The target is a Persephonella protein of the methylmalonyl-CoA/ethylmalonyl-CoA epimerase/glyoxylase I family, possibly a single domain of it. The site spans two helices and neighboring loops and strands, mixing charged and nonpolar side chains. The binder is a 65-residue minibinder.

Target sequence: MEFNVHHIAISVSDINKAVEFYSYFGFREVVDFTAGDNSFRIKHLKSGDFIIELFWFRDRVKTEKKELWEDLKINGYRHIAFKVNDIHKALEKLKQDGIAEEDTEVSTGKTGILYFFVKDPDGNFVEIVQDNRNL

Starting binder: GRMSALALAILVARLIRQLGDKGIRKRYRKRLMAARYEPDVLREIMRELREYVSPETIERVAASN

Modelled complex:
């Protein structure tokens, strides 16, 4: 029996803003479902073989977002990462487009990757990585 | 037609880079990041930026988007 990566789910406060934001990173909407009473909505965004599943709930619970290092200490799924071939060009572009803050810097991870973080419309962390390791 | 929230945020970001005064750029960048893609906040910032940049500059930057 073989298991393959299929999707991760993100609960969002504004599903249209979320679609637009993740479309910037190459995702395209392929599924759209709205409950008959409009109590919740589900969208699937696809990039290659990977899916982001967006949930919107009328009665959603908003949480306070923390700084990155404090956020990483919270148990559970933390963030999604997108791979790029040239992280310095990616950072320059994301700064120009106002997605990354001007003081964002590329860091070297303890595991040997280059990375930086941005935030989606709800303040969820999104990691950009350049991974030249031979794993 | 009506510009999406993301497209408006990108336009605002690029117009802020056109401002000559570093202090004003820094304040608008902070407001842009805090707006978290809220359209009403972005439209307010856009209205204010029109006092600093010409319609010709706005059209040029929008065309390069």
């Amino acid at each position: 029996m073989e298991f393959n990566v299929h999707h991760i789910a993100i609960s969002v406060s504004d599903i249209n803003k979320a679609v637009e934001f993740y479309s910037y990173f190459g995702f395209r909407e392929v599924v759209d479902f709205t409950a008959g009473d409009n109590s919740f909505r589900i969208k699937h965004l696809k990039s290659g073989d990977f899916i982001i599943e967006l949930f919107w709930f009328r009665d959603r619970v908003k949480t306070e977002k923390k700084e990155l290092w404090e956020d990483l200490k919270i148990n559970g799924y933390r963030h999604i990462a997108f791979k790029v071939n040239d992280i310095h060009k990616a950072l320059e572009k994301l700064k120009q487009d106002g997605i990354a803050e001007e003081d964002t810097e590329v860091s070297t991870g303890k595991t040997g990757i280059l990375y930086f973080f941005v935030k989606d419309p709800d303040g969820n962390f999104v990691e950009i990585v350049q991974d030249n390791r031979n794993l | 037609g009506r510009m999406s929230a993301l497209a408006l945020a990108i336009l605002v970001a690029r117009l802020i880079r056109q401002l000559g005064d570093k202090g004003i750029r820094k304040r608008y960048r902070k407001r842009l990041m805090a707006a978290r893609y809220e359209p009403d906040v972005l439209r307010e910032i856009m209205r204010e930026l029109r006092e600093y940049v010409s319609p010709e500059t706005i059209e040029r930057v929008a065309a390069s988007n």

All structures and binding outcomes are predicted from models of the complex, not measured. Each step edits the incumbent, the best design so far. Target residues are labeled as such, and all others are the binder's.

Step 1 makes L6H and A13R in helix 1. L6 packs on target E20 and Y24, with a backbone hydrogen bond to the former, and A13 rests on target D97. Predicted binding strength shrinks sharply. The variant has no reliable pose. Histidine may be too polar for this patch, or arginine too bulky for alanine's place.

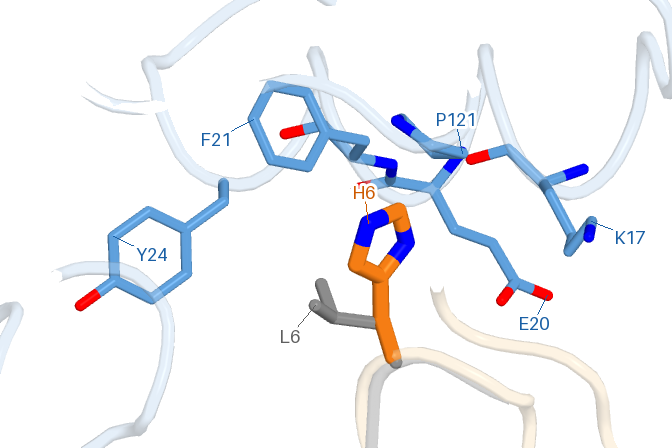
L6H overlaid on the incumbent's pose near target E20, F21 and Y24, with the old side chain gray, the new one orange and target residues blue. Here and below, any dashes link polar atoms that lie close in one sampled model; the text follows the consensus of the predictions, so the two can differ.

Step 2 makes R14Y and E38L. R14 in helix 1 forms a salt bridge with target D97, and loop residue E38 forms one with target K17. We'd expect binding to be much weaker than the incumbent's. The pose is uncertain, plausibly because neutral side chains cannot replace either charge pair.

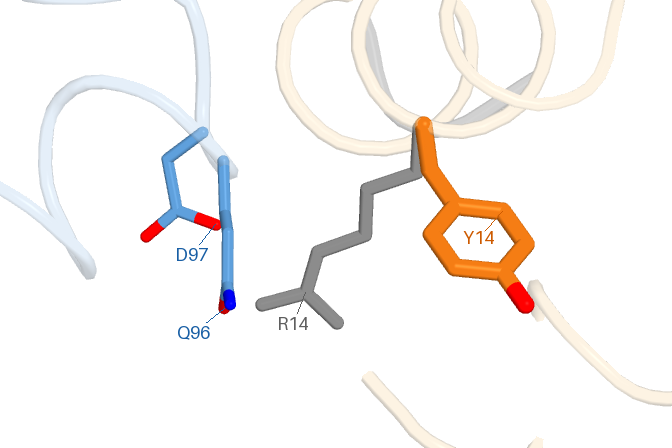
R14Y overlaid on the incumbent's pose near target Q96 and D97.

Step 3 makes the loop edits S4Y and Y37I. S4 grazes target E20, while Y37 packs on target F21 and P121. In the model, the pair hurts binding badly. No dependable placement emerges. Isoleucine may lack the ring's reach, or tyrosine may crowd position 4.

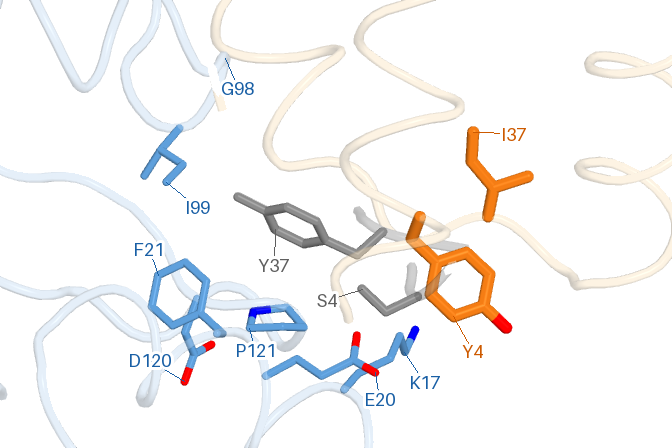
Y37I and S4Y overlaid on the incumbent's pose near target E20, F21 and P121.

Step 4 makes L6F, at the contact with target E20 and Y24, and E51G, in helix 3 with no steady target contact. Predicted binding strength persists, and the incumbent stays. F6 keeps both packing partners and adds target F21. Y37 gains packing on target K17, but A5 loses its backbone hydrogen bond to target E20. A larger nonpolar side chain seems to fit without net benefit.

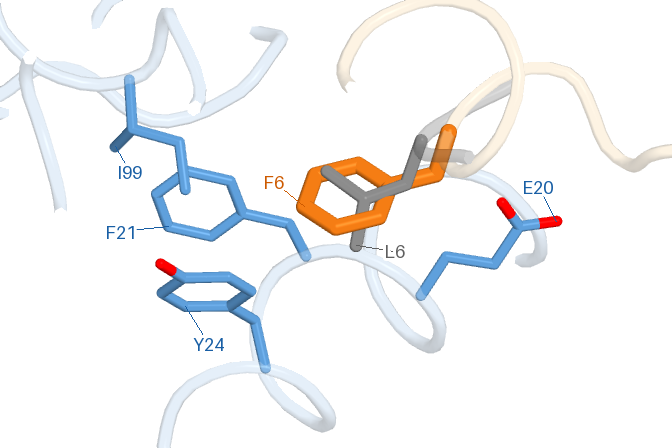
L6F near target E20, F21, Y24 and I99.

Step 5 makes R14E and R17K in helix 1. R14 pairs with target D97, and R17 packs on target Q96 and bridges to target E102. Expected binding is far weaker than the incumbent's, with no trustworthy pose. Glutamate would likely repel target D97, while lysine keeps the charge but shortens the reach.

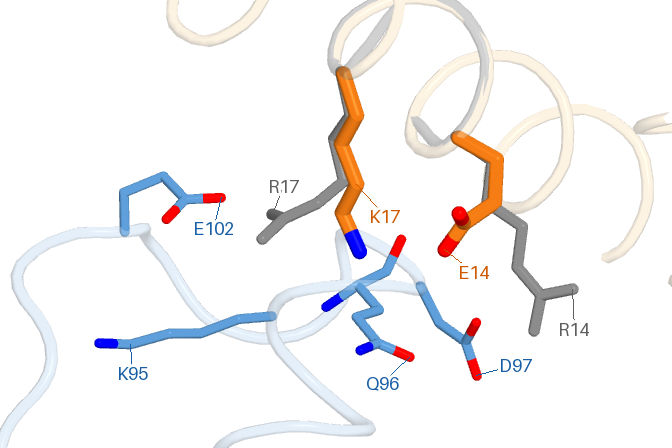
R17K and R14E overlaid on the incumbent's pose near target Q96, D97 and E102.

Step 6 makes I10H and L32V. I10 in helix 1 packs on target Y24 and D97, and L32 in helix 2 only brushes target G98. These edits greatly hurt modeled binding and leave the pose unresolved. Histidine may pack poorly in isoleucine's place, though valine could also unsettle helix 2.

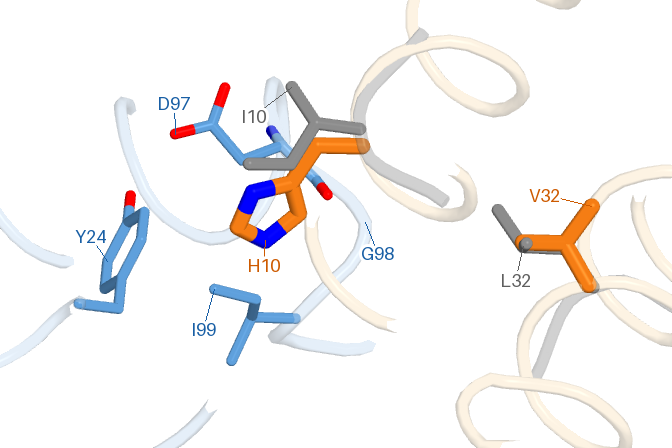
I10H and L32V overlaid on the incumbent's pose near target Y24, D97 and G98.

Step 7 makes L6K and I10V, changing both residues that pack on target Y24. Predicted binding strength drops steeply, and no convincing complex forms. A charge at position 6 and a smaller side chain at 10 could each weaken the nonpolar contact.

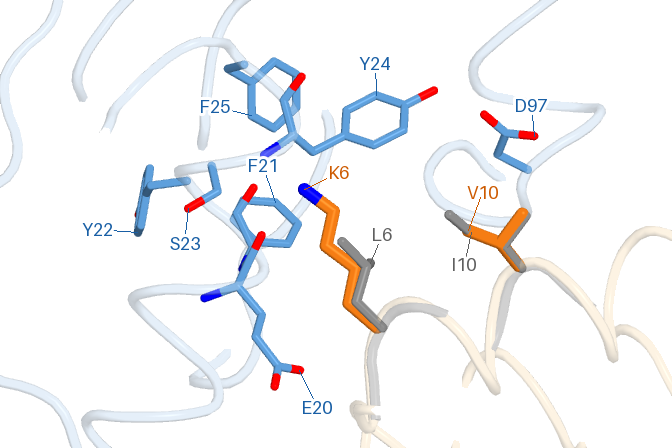
L6K and I10V overlaid on the incumbent's pose near target E20, Y24 and D97.

Step 8 makes A13H and E38K. A13 lies against target D97, and E38 pairs with target K17. We'd expect much weaker binding than the incumbent's. The placement is unreliable. Histidine may crowd the target, and lysine would turn an attraction into a repulsion.

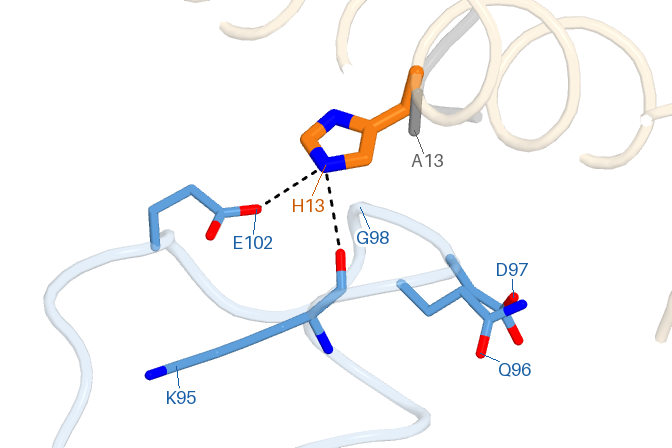
A13H near target Q96, D97 and G98.

Step 9 makes L6R and E38A, at the contacts with target E20 and Y24 and with target K17, respectively. The combination is predicted to hurt binding severely, and its pose is unclear. Arginine could in principle pair with target E20, but any gain is apparently outweighed by losing leucine's packing, the salt bridge, or both.

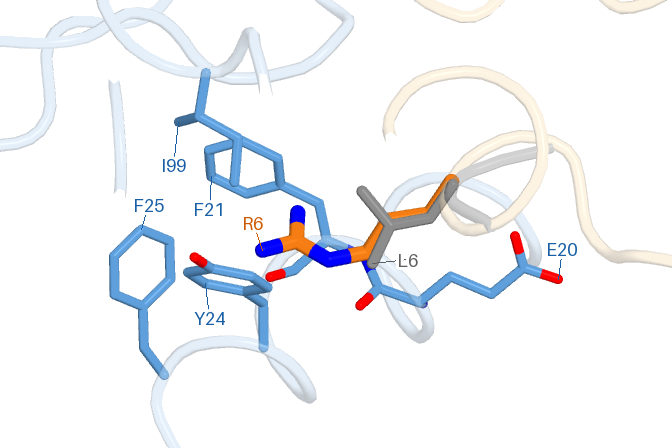
L6R overlaid on the incumbent's pose near target E20, F21 and Y24.

Step 10 makes A9R and Y52R. A9 in helix 1 skims target D97, and Y52 in helix 3 has no steady contact. Predicted binding strength grows, and the variant becomes the incumbent. R9 hydrogen-bonds to the backbone of target G98, while R52 makes no lasting contact.

Elsewhere, R17 gains a salt bridge to target E92, M33 packing on target G98, and Y37 a backbone hydrogen bond to target K17. A5 and L6 lose their backbone bonds to target E20, and R36 no longer sits near the like charge of target K119. Arginine's reach from position 9 is a plausible cause, but neither edit is tested alone.

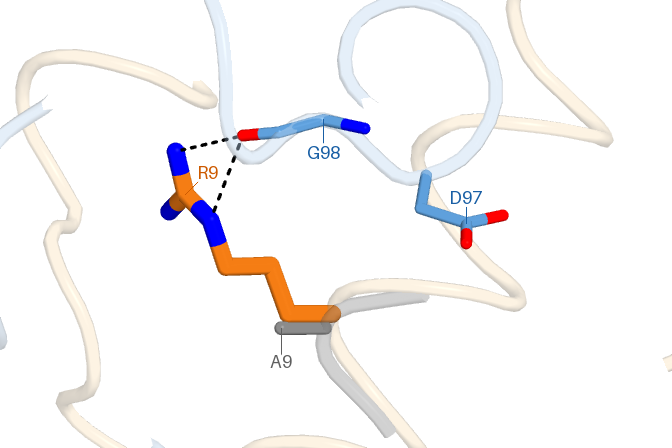
A9R near target D97 and G98.

Step 11 makes A5K and I10R in helix 1. A5 now just grazes target E20, and I10 packs on target Y24 and D97. Expected binding falls far below the incumbent's, with no settled pose. Despite the nearby acids, a long charged side chain may fit poorly at 10, and lysine at 5 could repel target K17.

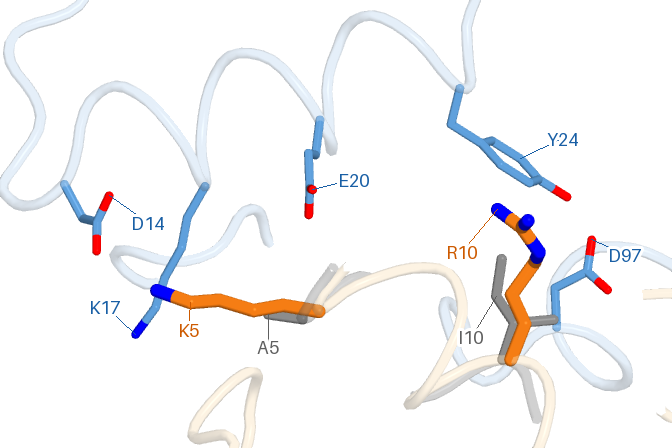
I10R and A5K near target K17, E20, Y24 and D97.

Step 12 makes R29Q and N65D. R29 in helix 2 now only packs on target E102, without the salt bridge it had at the start, and terminal N65 has no steady contact. The edits help predicted binding and are carried forward. Q29 keeps the packing, and D65 lightly touches target K93. A5 gains packing on target K17, while M33 leaves target G98. Position 29 seems not to need a charge, but these contacts do not clearly explain the gain.

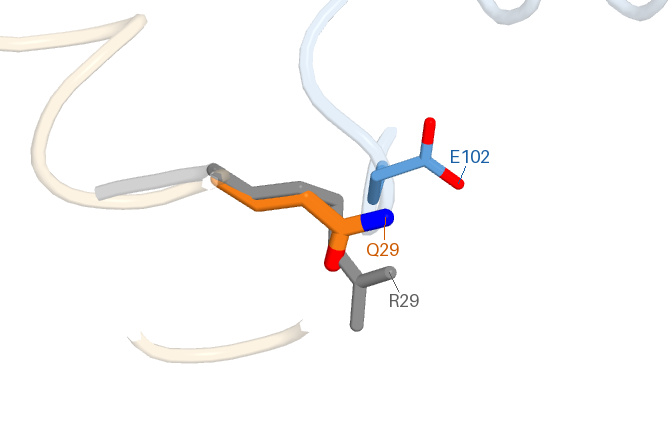
R29Q near target E102.

Step 13 makes I10L and R17M. I10 packs on target Y24 and D97, while R17 packs on target K95 and Q96 and bridges to target E102. Predicted binding strength shrinks greatly, and the pose is uncertain. Methionine cannot form the salt bridge, and leucine's different branching may also matter.

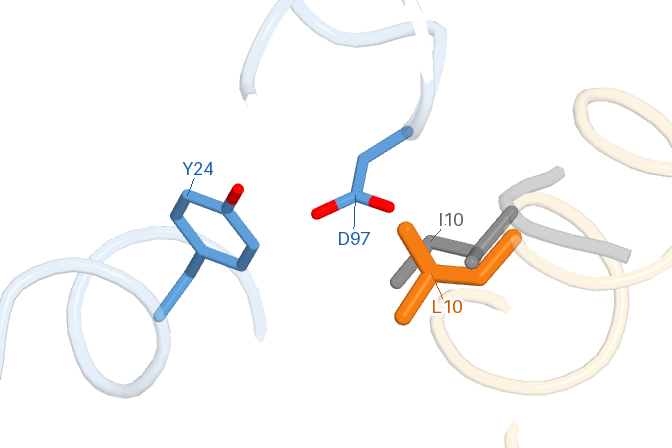
I10L near target Y24 and D97.

Step 14 makes L6K and R17Q. L6 now packs on target E20, Y24 and I99, and R17 pairs with target E102. We'd expect binding to be far weaker than the incumbent's. No reliable pose results, perhaps because one edit charges a largely nonpolar contact and the other removes a charge pair.

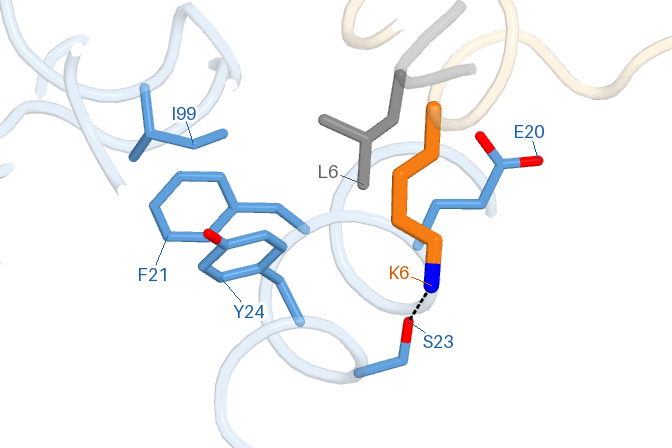
L6K near target E20, Y24 and I99.

Step 15 makes L6F and Y37N. L6 contacts target E20, Y24 and I99. Y37 packs on target F21 and P121 and has a backbone hydrogen bond to target K17. The pair badly hurts modeled binding and leaves the placement in doubt. Because L6F was tolerated in step 4, albeit in an earlier design, losing the tyrosine ring is the likelier cause.

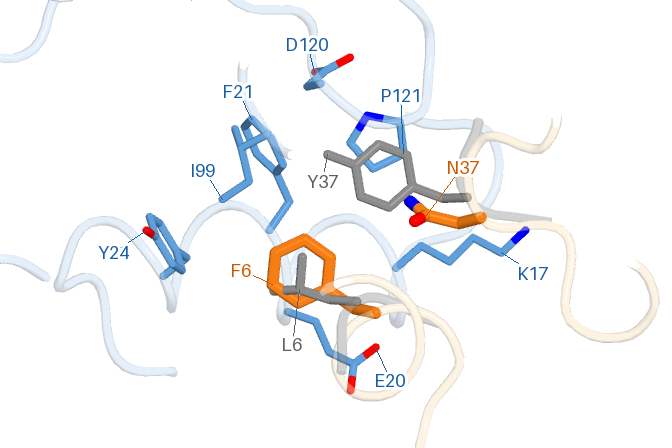
L6F and Y37N near target F21, Y24 and P121.

Step 16 makes M33K and V41A. M33 in helix 2 packs on target E101, and V41 in helix 3 has no steady contact. Predicted binding strength rises, making this the incumbent. K33 keeps the packing and adds a salt bridge to target E101, while A41 stays clear. Lysine likely suits the spot by combining a long nonpolar stem with a positive tip, though V41A may contribute.

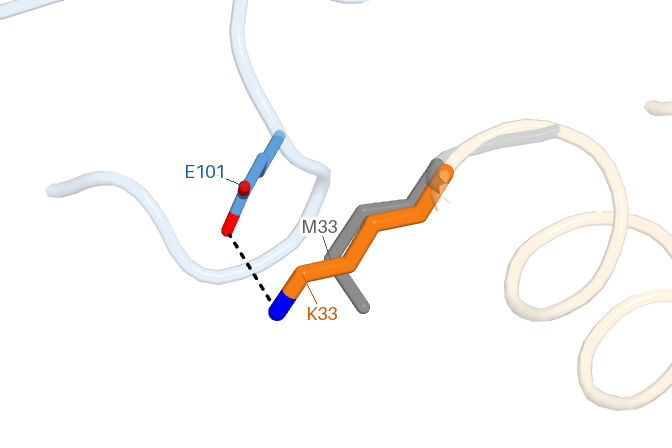
M33K near target E101.

Step 17 makes A5P and K30R. A5 packs on target K17, and K30 in helix 2 has no steady contact. Expected binding is on par with that of the incumbent, which stays. P5 keeps the packing and R30 adds none. Proline is probably tolerated because it sits at the start of the helix.

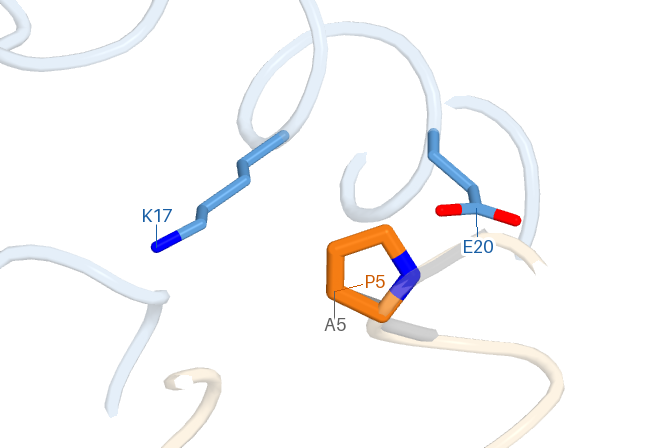
A5P near target K17 and E20.

Step 18 makes A5P, at the contact with target K17, and E51G, away from the interface. Together they neither help nor hurt predicted binding and are not kept. P5 again packs on target K17. New hydrogen bonds link the L6 backbone to target E20 and R36 to the backbone of target D120, but apparently add little.

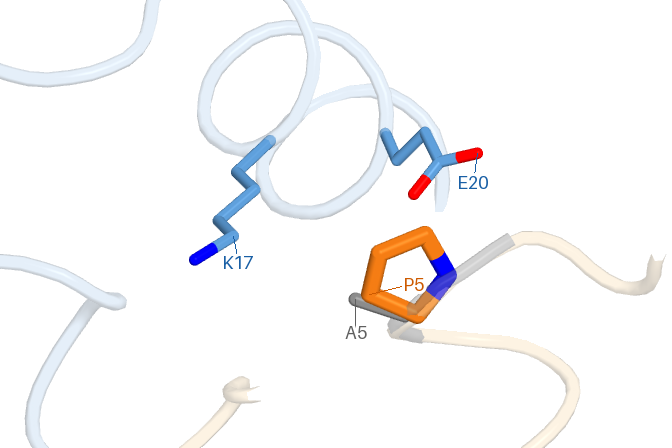
A5P beside target K17 and E20.

Step 19 makes E51G and, in the terminal loop, S64A. Neither original residue has a steady target contact. Predicted binding strength holds, and the incumbent stays. Neither replacement engages the target, which probably explains the result.

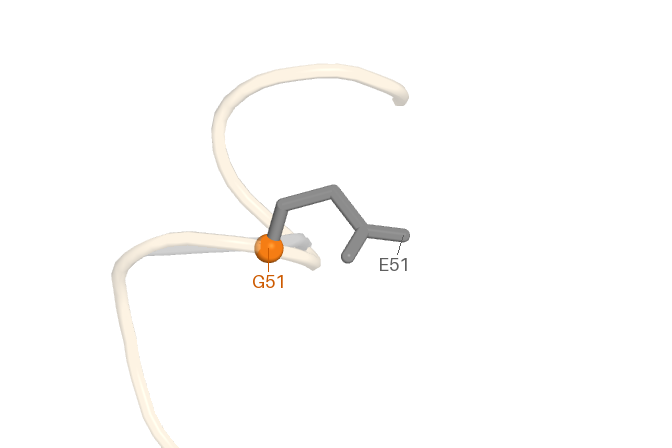
E51G, with no target residue close enough to draw.

The best design comes from step 16 and carries A9R, R29Q, M33K, V41A, Y52R and N65D. Its interface is modeled with confidence, and it is predicted to bind far better than the start.

Final binder: GRMSALALRILVARLIRQLGDKGIRKRYQKRLKAARYEPDALREIMRELRERVSPETIERVAASD

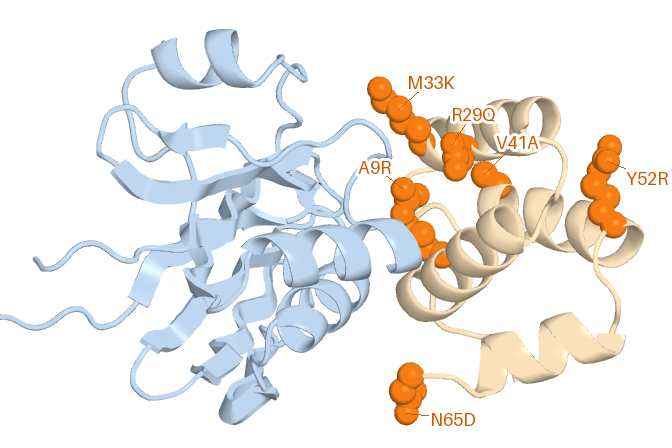
The final complex, with the target pale blue, the binder pale orange and side chains that differ from the start as orange spheres.

The predictions favor a nonpolar contact flanked by complementary charges. Against target Y24, they favor leucine or phenylalanine at binder position 6 and isoleucine at 10. Against target F21 and P121, they favor tyrosine at 37. Target D97, E102 and E101 are met by positive R14, R17 and K33, and target K17 by negative E38. Position 13 stays small, arginine at 9 reaches the backbone of target G98, and glutamine suffices at 29.

The changes to avoid are polar or charged side chains at 6 and 10, bulk at 13, loss of the ring at 37, and neutralized or reversed charges at 14, 17 and 38. Even conservative swaps at 10 and 17 appear only in variants predicted to bind far worse. Because every step pairs two edits, these preferences for individual positions remain inferences.